# Reading a nanobody interface on ribosomal protein L7ae

The target is the 50S ribosomal protein L7ae from Bacillota, a member of a well-known family of RNA-binding proteins.

Target sequence: MNKVTNLIQLAYRAGKVAKGDSLLVSIQKSQAKLVLVSSLCGQNRMKKIQDKCTYYNVPYIVVEPSVLDDVSYKKMSAIAIVDSGFAKAIIEKMKG

The binder is a nanobody of 124 residues, numbered sequentially along its chain rather than by an antibody scheme.

Starting design: QVQLQESGGGLVQAGDSLRLSCAASGRTSSLNNMGWFRQAPGKEREFVAGIRLSDGSTHYADFVKGRFTISRDNVKNTVYLQMNSLKPEDTAVYYCAATKLRVANPSVELYHYWGQGTQVTVSS

The predicted pose of the binder on its target:
Amino acid sequence: MNKVTNLIQLAYRAGKVAKGDSLLVSIQKSQAKLVLVSSLCGQNRMKKIQDKCTYYNVPYIVVEPSVLDDVSYKKMSAIAIVDSGFAKAIIEKMKG
Amino acid sequence: QVQLQESGGGLVQAGDSLRLSCAASGRTSSLNNMGWFRQAPGKEREFVAGIRLSDGSTHYADFVKGRFTISRDNVKNTVYLQMNSLKPEDTAVYYCAATKLRVANPSVELYHYWGQGTQVTVSS
Repeated sequence: MNKVTNLIQLAYRAGKVAKGDSLLVSIQKSQAKLVLVSSLCGQNRMKKIQDKCTYYNVPYIVVEPSVLDDVSYKKMSAIAIVDSGFAKAIIEKMKG
Repeated sequence: QVQLQESGGGLVQAGDSLRLSCAASGRTSSLNNMGWFRQAPGKEREFVAGIRLSDGSTHYADFVKGRFTISRDNVKNTVYLQMNSLKPEDTAVYYCAATKLRVANPSVELYHYWGQGTQVTVSS
């Protein structure tokens, strides 16, 4: 298991991941500190998320599906990290 | 791992053009995006223009659309910023930046590598 997915799993268990319908709300309410979107995410959803991230100045990274597939039992095509500490750690791990 | 070297800055008059160059060396095959940022005195560093290295697609900050063009030379691993119709408010240190990440918005914190910066000064 790669270290990025492990950090995302920890954030998920700590209640610091917004997904599904709450993802866009977290961006609008300035709770989202980092958004991760699978490269296989549908075009319409990706555009909607990207537009919101641009408007609200939230970092947005496209990731390989494997980064998100093992985070929870349910498949997620996009998530927001709603904690600055986790977001910073995840960015640093992704930068390498 | 990657070194970036900017050139082409200088002092010009409003309305003039300048061409900035950024040469990338080192492990450049791992890079996904390159771009230009700028920082004026007392302000935060801000995105100017970016290019995806895989397909050459470009994107620009709203304030520079139509005046600046980012381009690349795949053979030389060099990215250029052609700046036309320069205004005094374009005065800043311009930085080349590169990242291994697939970025959708060009947030400063997502870039790995930075050049030293080149001064562009536009007088009225």

The site on the target comprises a strand, Y60 to V62, the loop residues V58, P59 and E64 on either side, and helical residues including Q50, I91, M94 and K95. The nanobody reaches it with CDR3, its third binding loop.

All structures here are computed, and every binding outcome is a prediction from a modelled interface, not a measurement. Each mutant is made from the best design so far, called the reference, and compared with it.

## L101E/L110D

Binder L101 rests against target M94, and binder L110 against target P59, I61 and I91. How would you describe the impact on binding of making both acidic?

Strongly negative, most likely. The model cannot place this mutant on the target with confidence. Burying charges against nonpolar side chains probably costs too much, though the two substitutions cannot be judged separately.

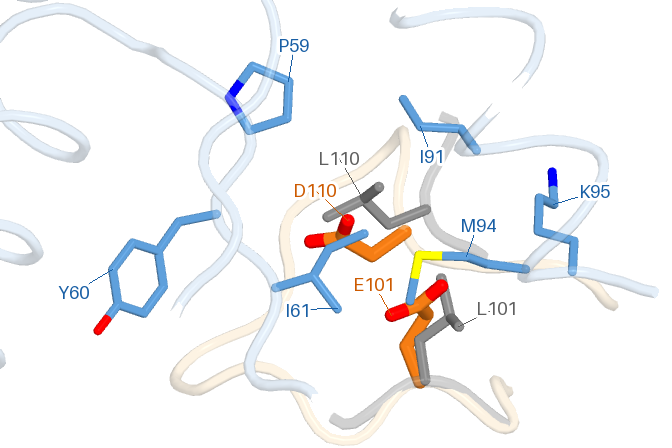
L101E/L110D laid onto the reference pose near target P59, I61, I91 and M94, with old side chains gray, new ones orange and target residues blue. In every panel, a dashed line is a polar contact in that particular model; the text follows the consensus of the predictions, so the two can differ.

## L110N

Binder L110, lying against target P59, I61 and I91, becomes asparagine, similar in size but polar. Is complex formation favoured or disfavoured?

Heavily disfavoured, the prediction says, and no reliable pose emerges. This lone substitution suggests that size is not enough: an amide gives up water on burial and finds no hydrogen-bond partner among those side chains.

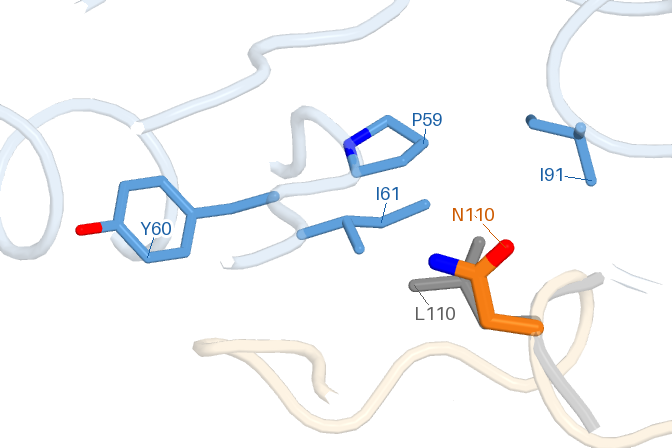
L110N laid onto the reference pose beside target P59, I61 and I91.

## L110M

Methionine keeps binder position 110 nonpolar as it faces target P59, I61 and I91. Would you call the result a stronger or weaker binder?

Weaker, as predicted, though the drop is smaller than with asparagine. The pose is again uncertain. Nonpolar character seems to help, but a flexible, unbranched chain may fit the patch less well than leucine does.

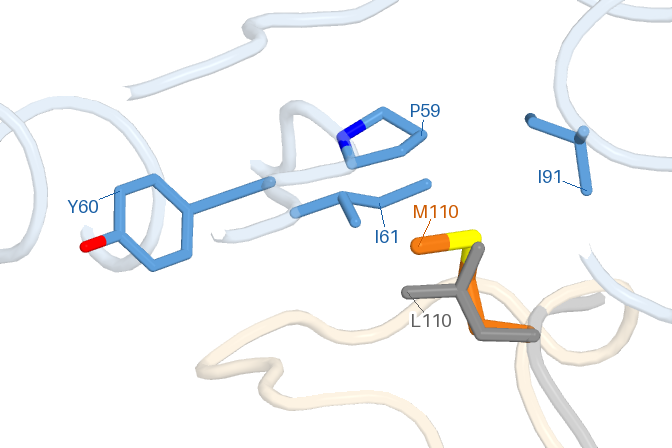
L110M with target P59, I61 and I91.

## L101R/L110V

Arginine replaces the binder leucine touching target M94, and valine replaces the one touching target P59, I61 and I91. Should you prioritize this mutant when choosing binders to make?

No; predicted binding falls sharply, with no dependable pose. Valine may be too short to reach the patch, and arginine brings charge to a nonpolar contact. Either or both could be responsible.

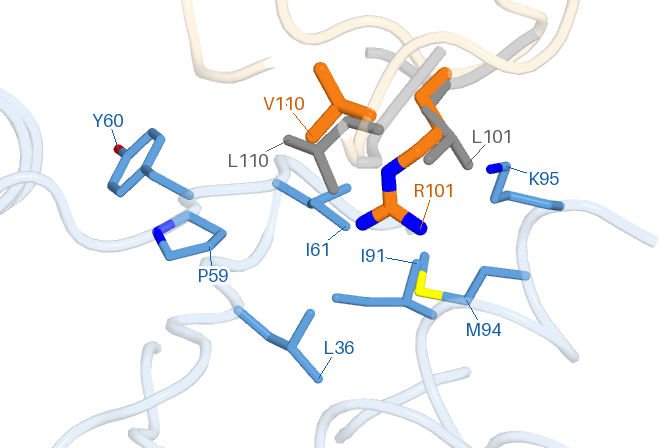
L101R/L110V laid onto the reference pose near target P59, I61, I91, M94 and K95.

## V103I/L110F

Binder V103 only grazes target Y60, while L110 sits on target P59, I61 and I91. True or false: enlarging both would cost the nanobody some binding.

True, according to the model, which also leaves the placement unresolved. A rigid aromatic ring may suit leucine's space poorly, although this pair does not isolate it.

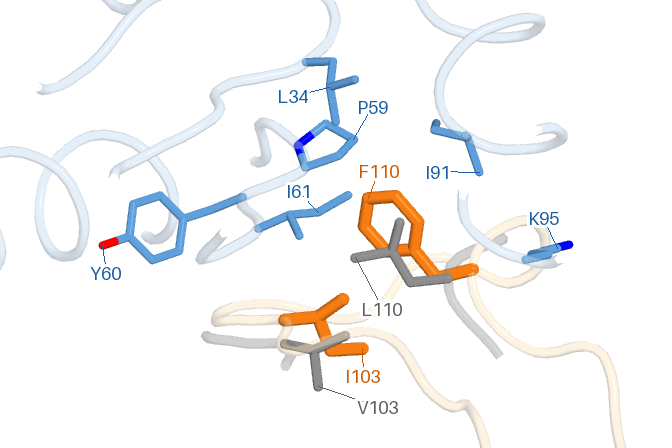
V103I/L110F with target P59, Y60, I61 and I91.

## A104S/S107P

Binder A104 nestles against target Q50 and Y60 and shares a backbone hydrogen bond with Y60. Binder S107 brushes target N57 and P59. What impact would you expect from A104S/S107P?

A large negative one, most likely, and no trustworthy pose is found. Serine adds a hydroxyl where a methyl sat, and proline restricts the loop's backbone. This mutant alone cannot tell us which matters.

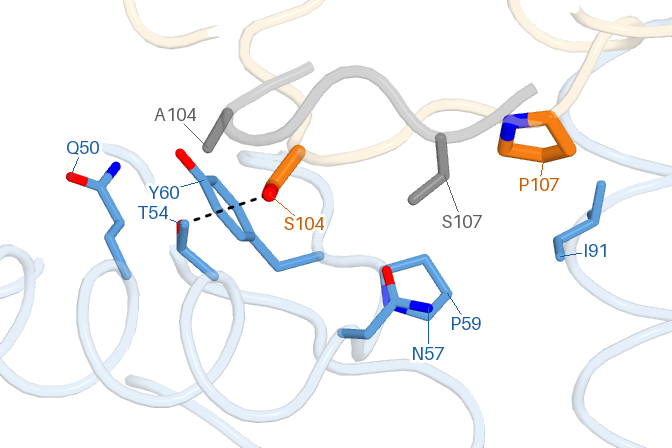
A104S/S107P with target Q50, N57, P59 and Y60.

## L101P/N105H

Binder L101 touches target M94. Binder N105 hydrogen-bonds to the backbone of target V58 and Y60 and leans on P59. Does L101P/N105H favour or disfavour the complex?

It is predicted to disfavour it greatly, leaving no convincing pose. Proline could distort the loop, and histidine's ring may be unable to reproduce the bonds of asparagine's amide.

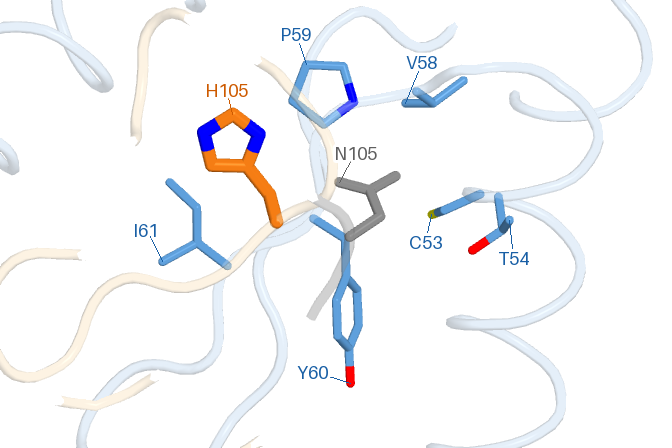
The N105H substitution with target V58, P59 and Y60.

## Y111L/H112S

Binder Y111 hydrogen-bonds through its backbone to target K95. Binder H112 lies against K95 and bonds to its backbone. With both rings replaced, is the binder stronger or weaker?

Stronger, by prediction, and Y111L/H112S becomes the reference. L111 keeps the backbone bond, S112 makes only glancing contact with K95, and binder N105 loses its bond to target Y60. These contacts do not explain the gain, which may come from the loop's own shape.

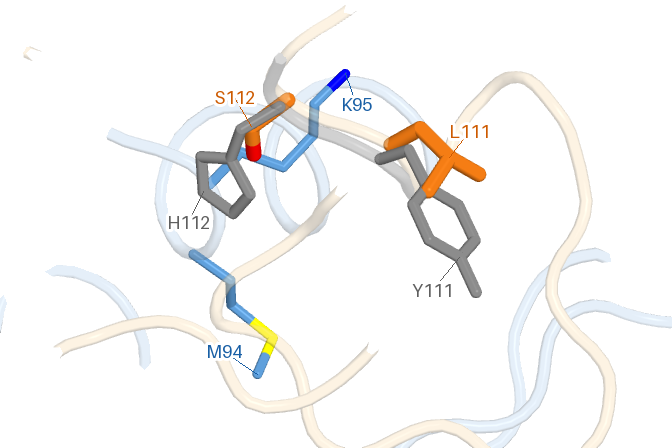
Y111L/H112S with target M94 and K95.

## L101I/N105D

In this reference, binder L101 touches target I61, M94 and K95, and binder N105 bonds to the backbone of target V58. Would you prioritize L101I/N105D?

No; expected binding drops steeply, and the model settles on no clear pose. Both substitutions look conservative, but aspartate lacks the amide hydrogens that asparagine can donate to a backbone carbonyl, and isoleucine branches closer to the main chain. Either difference might matter.

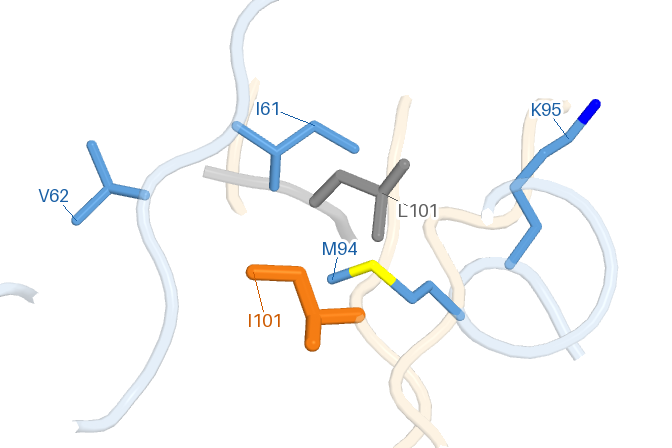
The L101I substitution laid onto the reference pose near target I61, M94 and K95.

## N105T/L110F

Binder N105 holds the backbone of target V58, and binder L110 covers target P59, I61 and I91. True or false: N105T/L110F would cost binding.

True; the computed loss is large and the pose uncertain. Threonine may be too short to make asparagine's bond. Phenylalanine at 110 has now appeared in two unfavourable mutants, though never alone.

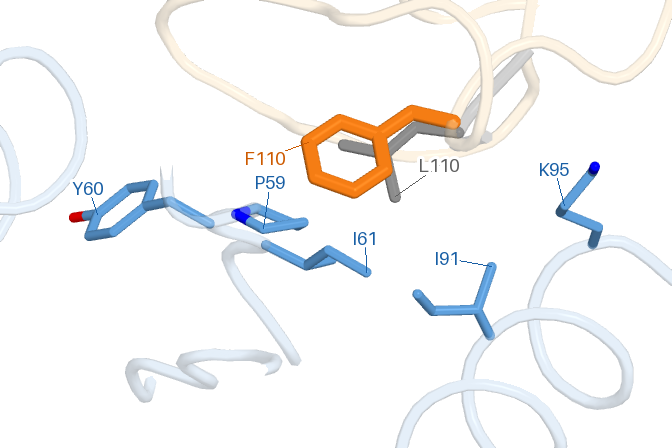
The L110F substitution laid onto the reference pose near target P59, I61 and I91.

## V103I/P106Y

Binder V103 skims target Y60 and I61, and binder P106 has no lasting contact with the target. How would you describe the impact of V103I/P106Y on binding?

Positive, most likely, so both substitutions join the reference. I103 still only skims Y60, and Y106 makes no consistent contact. However, binder N105 regains its bond to the backbone of target Y60, and binder S107 settles against target P59. The benefit may therefore be indirect, through a reseated loop, and neither substitution can claim it alone.

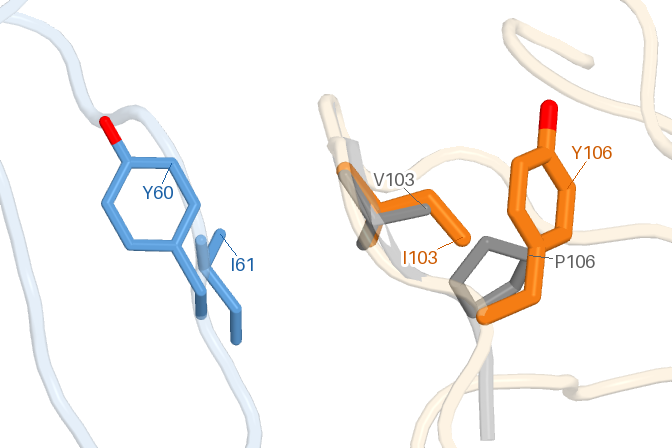
V103I/P106Y with target Y60 and I61.

## R102P/L111T

Binder R102 lies against target V62 and pairs with it backbone to backbone. Binder L111 has a backbone bond to target K95. Is complex formation favoured by R102P/L111T?

No, it is strongly disfavoured in the model. Both backbone bonds survive, and P102 now touches target I61 instead of V62. Binder K100 gains a hydrogen bond to target K95, and binder A104 gains bonds to target Q50 and Y60. Yet binder L101, A104 and S107 lose their packing against target I61, Q50 and P59, respectively. Extra hydrogen bonds apparently fail to make up for a looser fit.

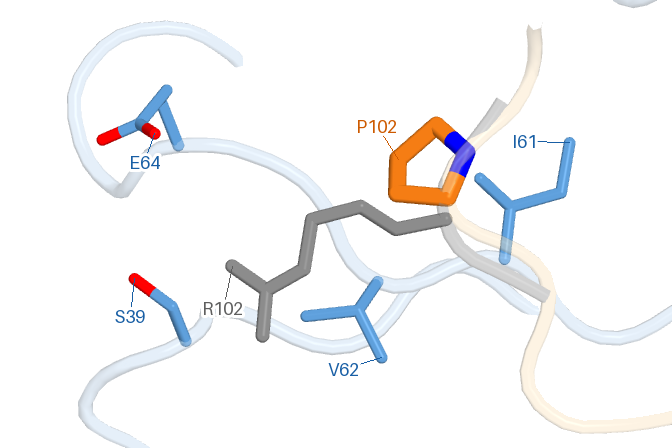
The R102P substitution with target I61, V62 and E64.

## S107P

Binder S107 now rests on target P59. If it alone becomes proline, would you call the result stronger or weaker?

Stronger, the model predicts, and S107P is carried forward. P107 keeps the contact with P59, while binder E109 loses its own. Proline may stiffen the loop in a useful shape while offering a nonpolar ring. This points toward A104S as the trouble in A104S/S107P, although the surrounding loop has changed since then.

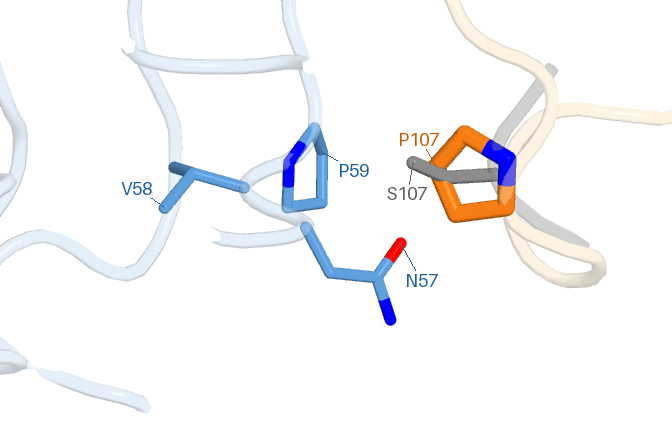
S107P with target N57, V58 and P59.

## R102S

Besides packing and backbone pairing with target V62, binder R102 forms a salt bridge with target E64 in this reference. Should R102S be a priority?

No; predicted binding falls. Serine keeps the backbone bond but loses both the packing and the salt bridge. Arginine's long, positively charged side chain seems to contribute in its own right.

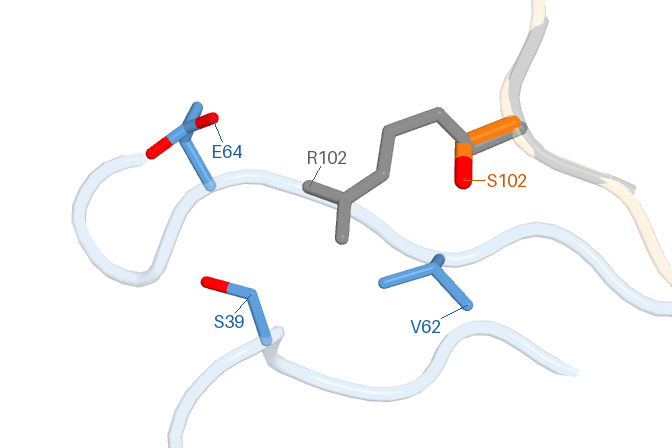
R102S with target S39, V62 and E64.

## I103T/L111F

Binder I103 lightly touches target Y60 and I61, and binder L111 bonds through its backbone to target K95. True or false: I103T/L111F would give up some binding.

True, in the prediction. T103 adds a hydrogen bond to the backbone of Y60, and binder N105 gains contact with target T54. But F111 only grazes K95, without the backbone bond, and binder L110 slips off target P59. The losses plausibly outweigh the gains.

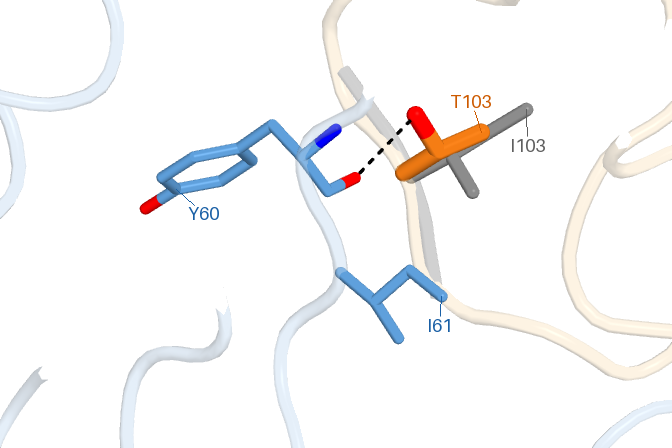
The I103T substitution with target Y60 and I61.

## S57D/S112H

Binder S57, in CDR2, makes no regular contact with the target, and binder S112 just reaches target K95. What is the impact of S57D/S112H on binding?

Negligible, most likely, so the reference stays. D57 also lacks a stable contact. H112 again lies against K95 and bonds to its backbone, while binder K100 loses its packing on K95, perhaps an even trade. This hints that Y111L drove the earlier gain from Y111L/H112S, without proving it.

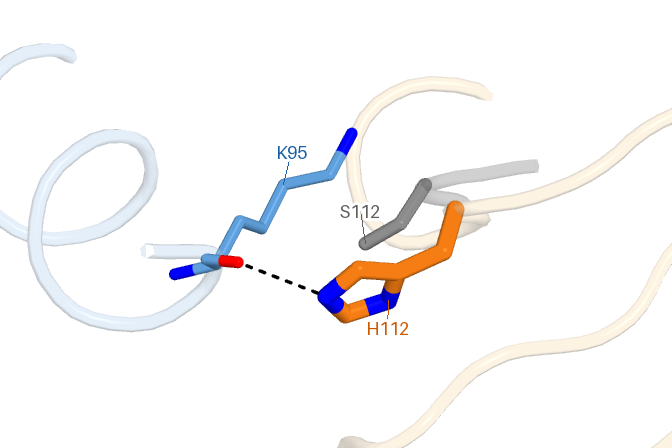
The S112H substitution with target K95.

## R102Y/N105L

Binder R102 engages target V62 and E64, and binder N105 bonds to the backbone of target V58 and Y60. Is the complex favoured or disfavoured by R102Y/N105L?

Strongly disfavoured, as modelled. Y102 keeps both interactions with V62 but loses the salt bridge. L105 gives up the hydrogen bonds and lies against target Q50 and T54, while binder A104 and L110 lose their packing on target Y60 and P59. New nonpolar contact seems a poor replacement for these polar anchors.

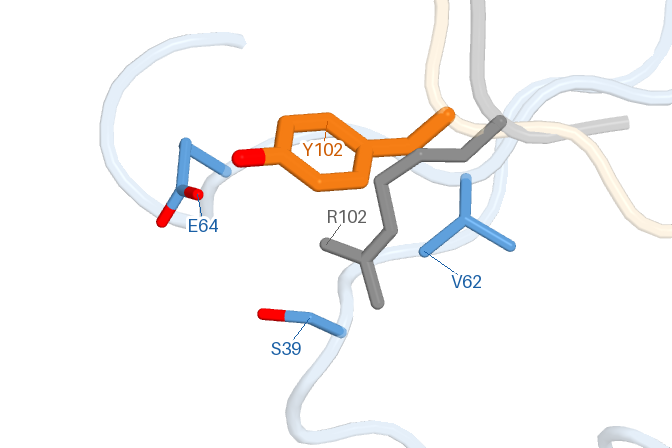
The R102Y substitution with target S39, V62 and E64.

## What the target asks of a binder

The best design carries V103I/P106Y/S107P/Y111L/H112S. It has a confidently modelled interface and is predicted to bind far better than the starting nanobody.

Final design: QVQLQESGGGLVQAGDSLRLSCAASGRTSSLNNMGWFRQAPGKEREFVAGIRLSDGSTHYADFVKGRFTISRDNVKNTVYLQMNSLKPEDTAVYYCAATKLRIANYPVELLSYWGQGTQVTVSS

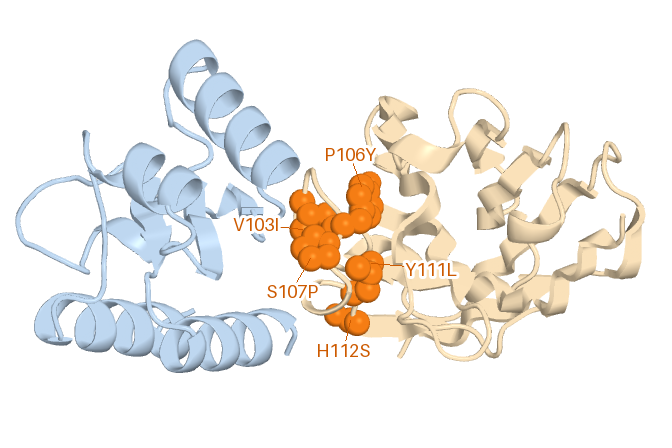
The final complex, with the target pale blue, the binder pale orange and side chains that differ from the start as orange spheres.

The predictions favour a CDR3 that follows the target's strand and covers the nonpolar surface beside it. Binder position 110 prefers leucine against target P59, I61 and I91, where asparagine and even methionine fall short. Position 102 prefers arginine, which pairs with target V62 and reaches E64.

They also favour keeping binder L101 against target I61 and M94, the small A104 against target Q50 and Y60, and N105 bonded to the backbone of target V58 and Y60, though these were changed only in pairs. Binder K100, E109 and L111 hold target K95, the last two through their backbones.

The predicted gains come from around these anchors: proline at binder position 107 against target P59, and the pairs V103I/P106Y and Y111L/H112S. The predictions argue against putting polar or charged groups on the nonpolar patch, removing the arginine or the asparagine's amide, and trading close packing for extra hydrogen bonds.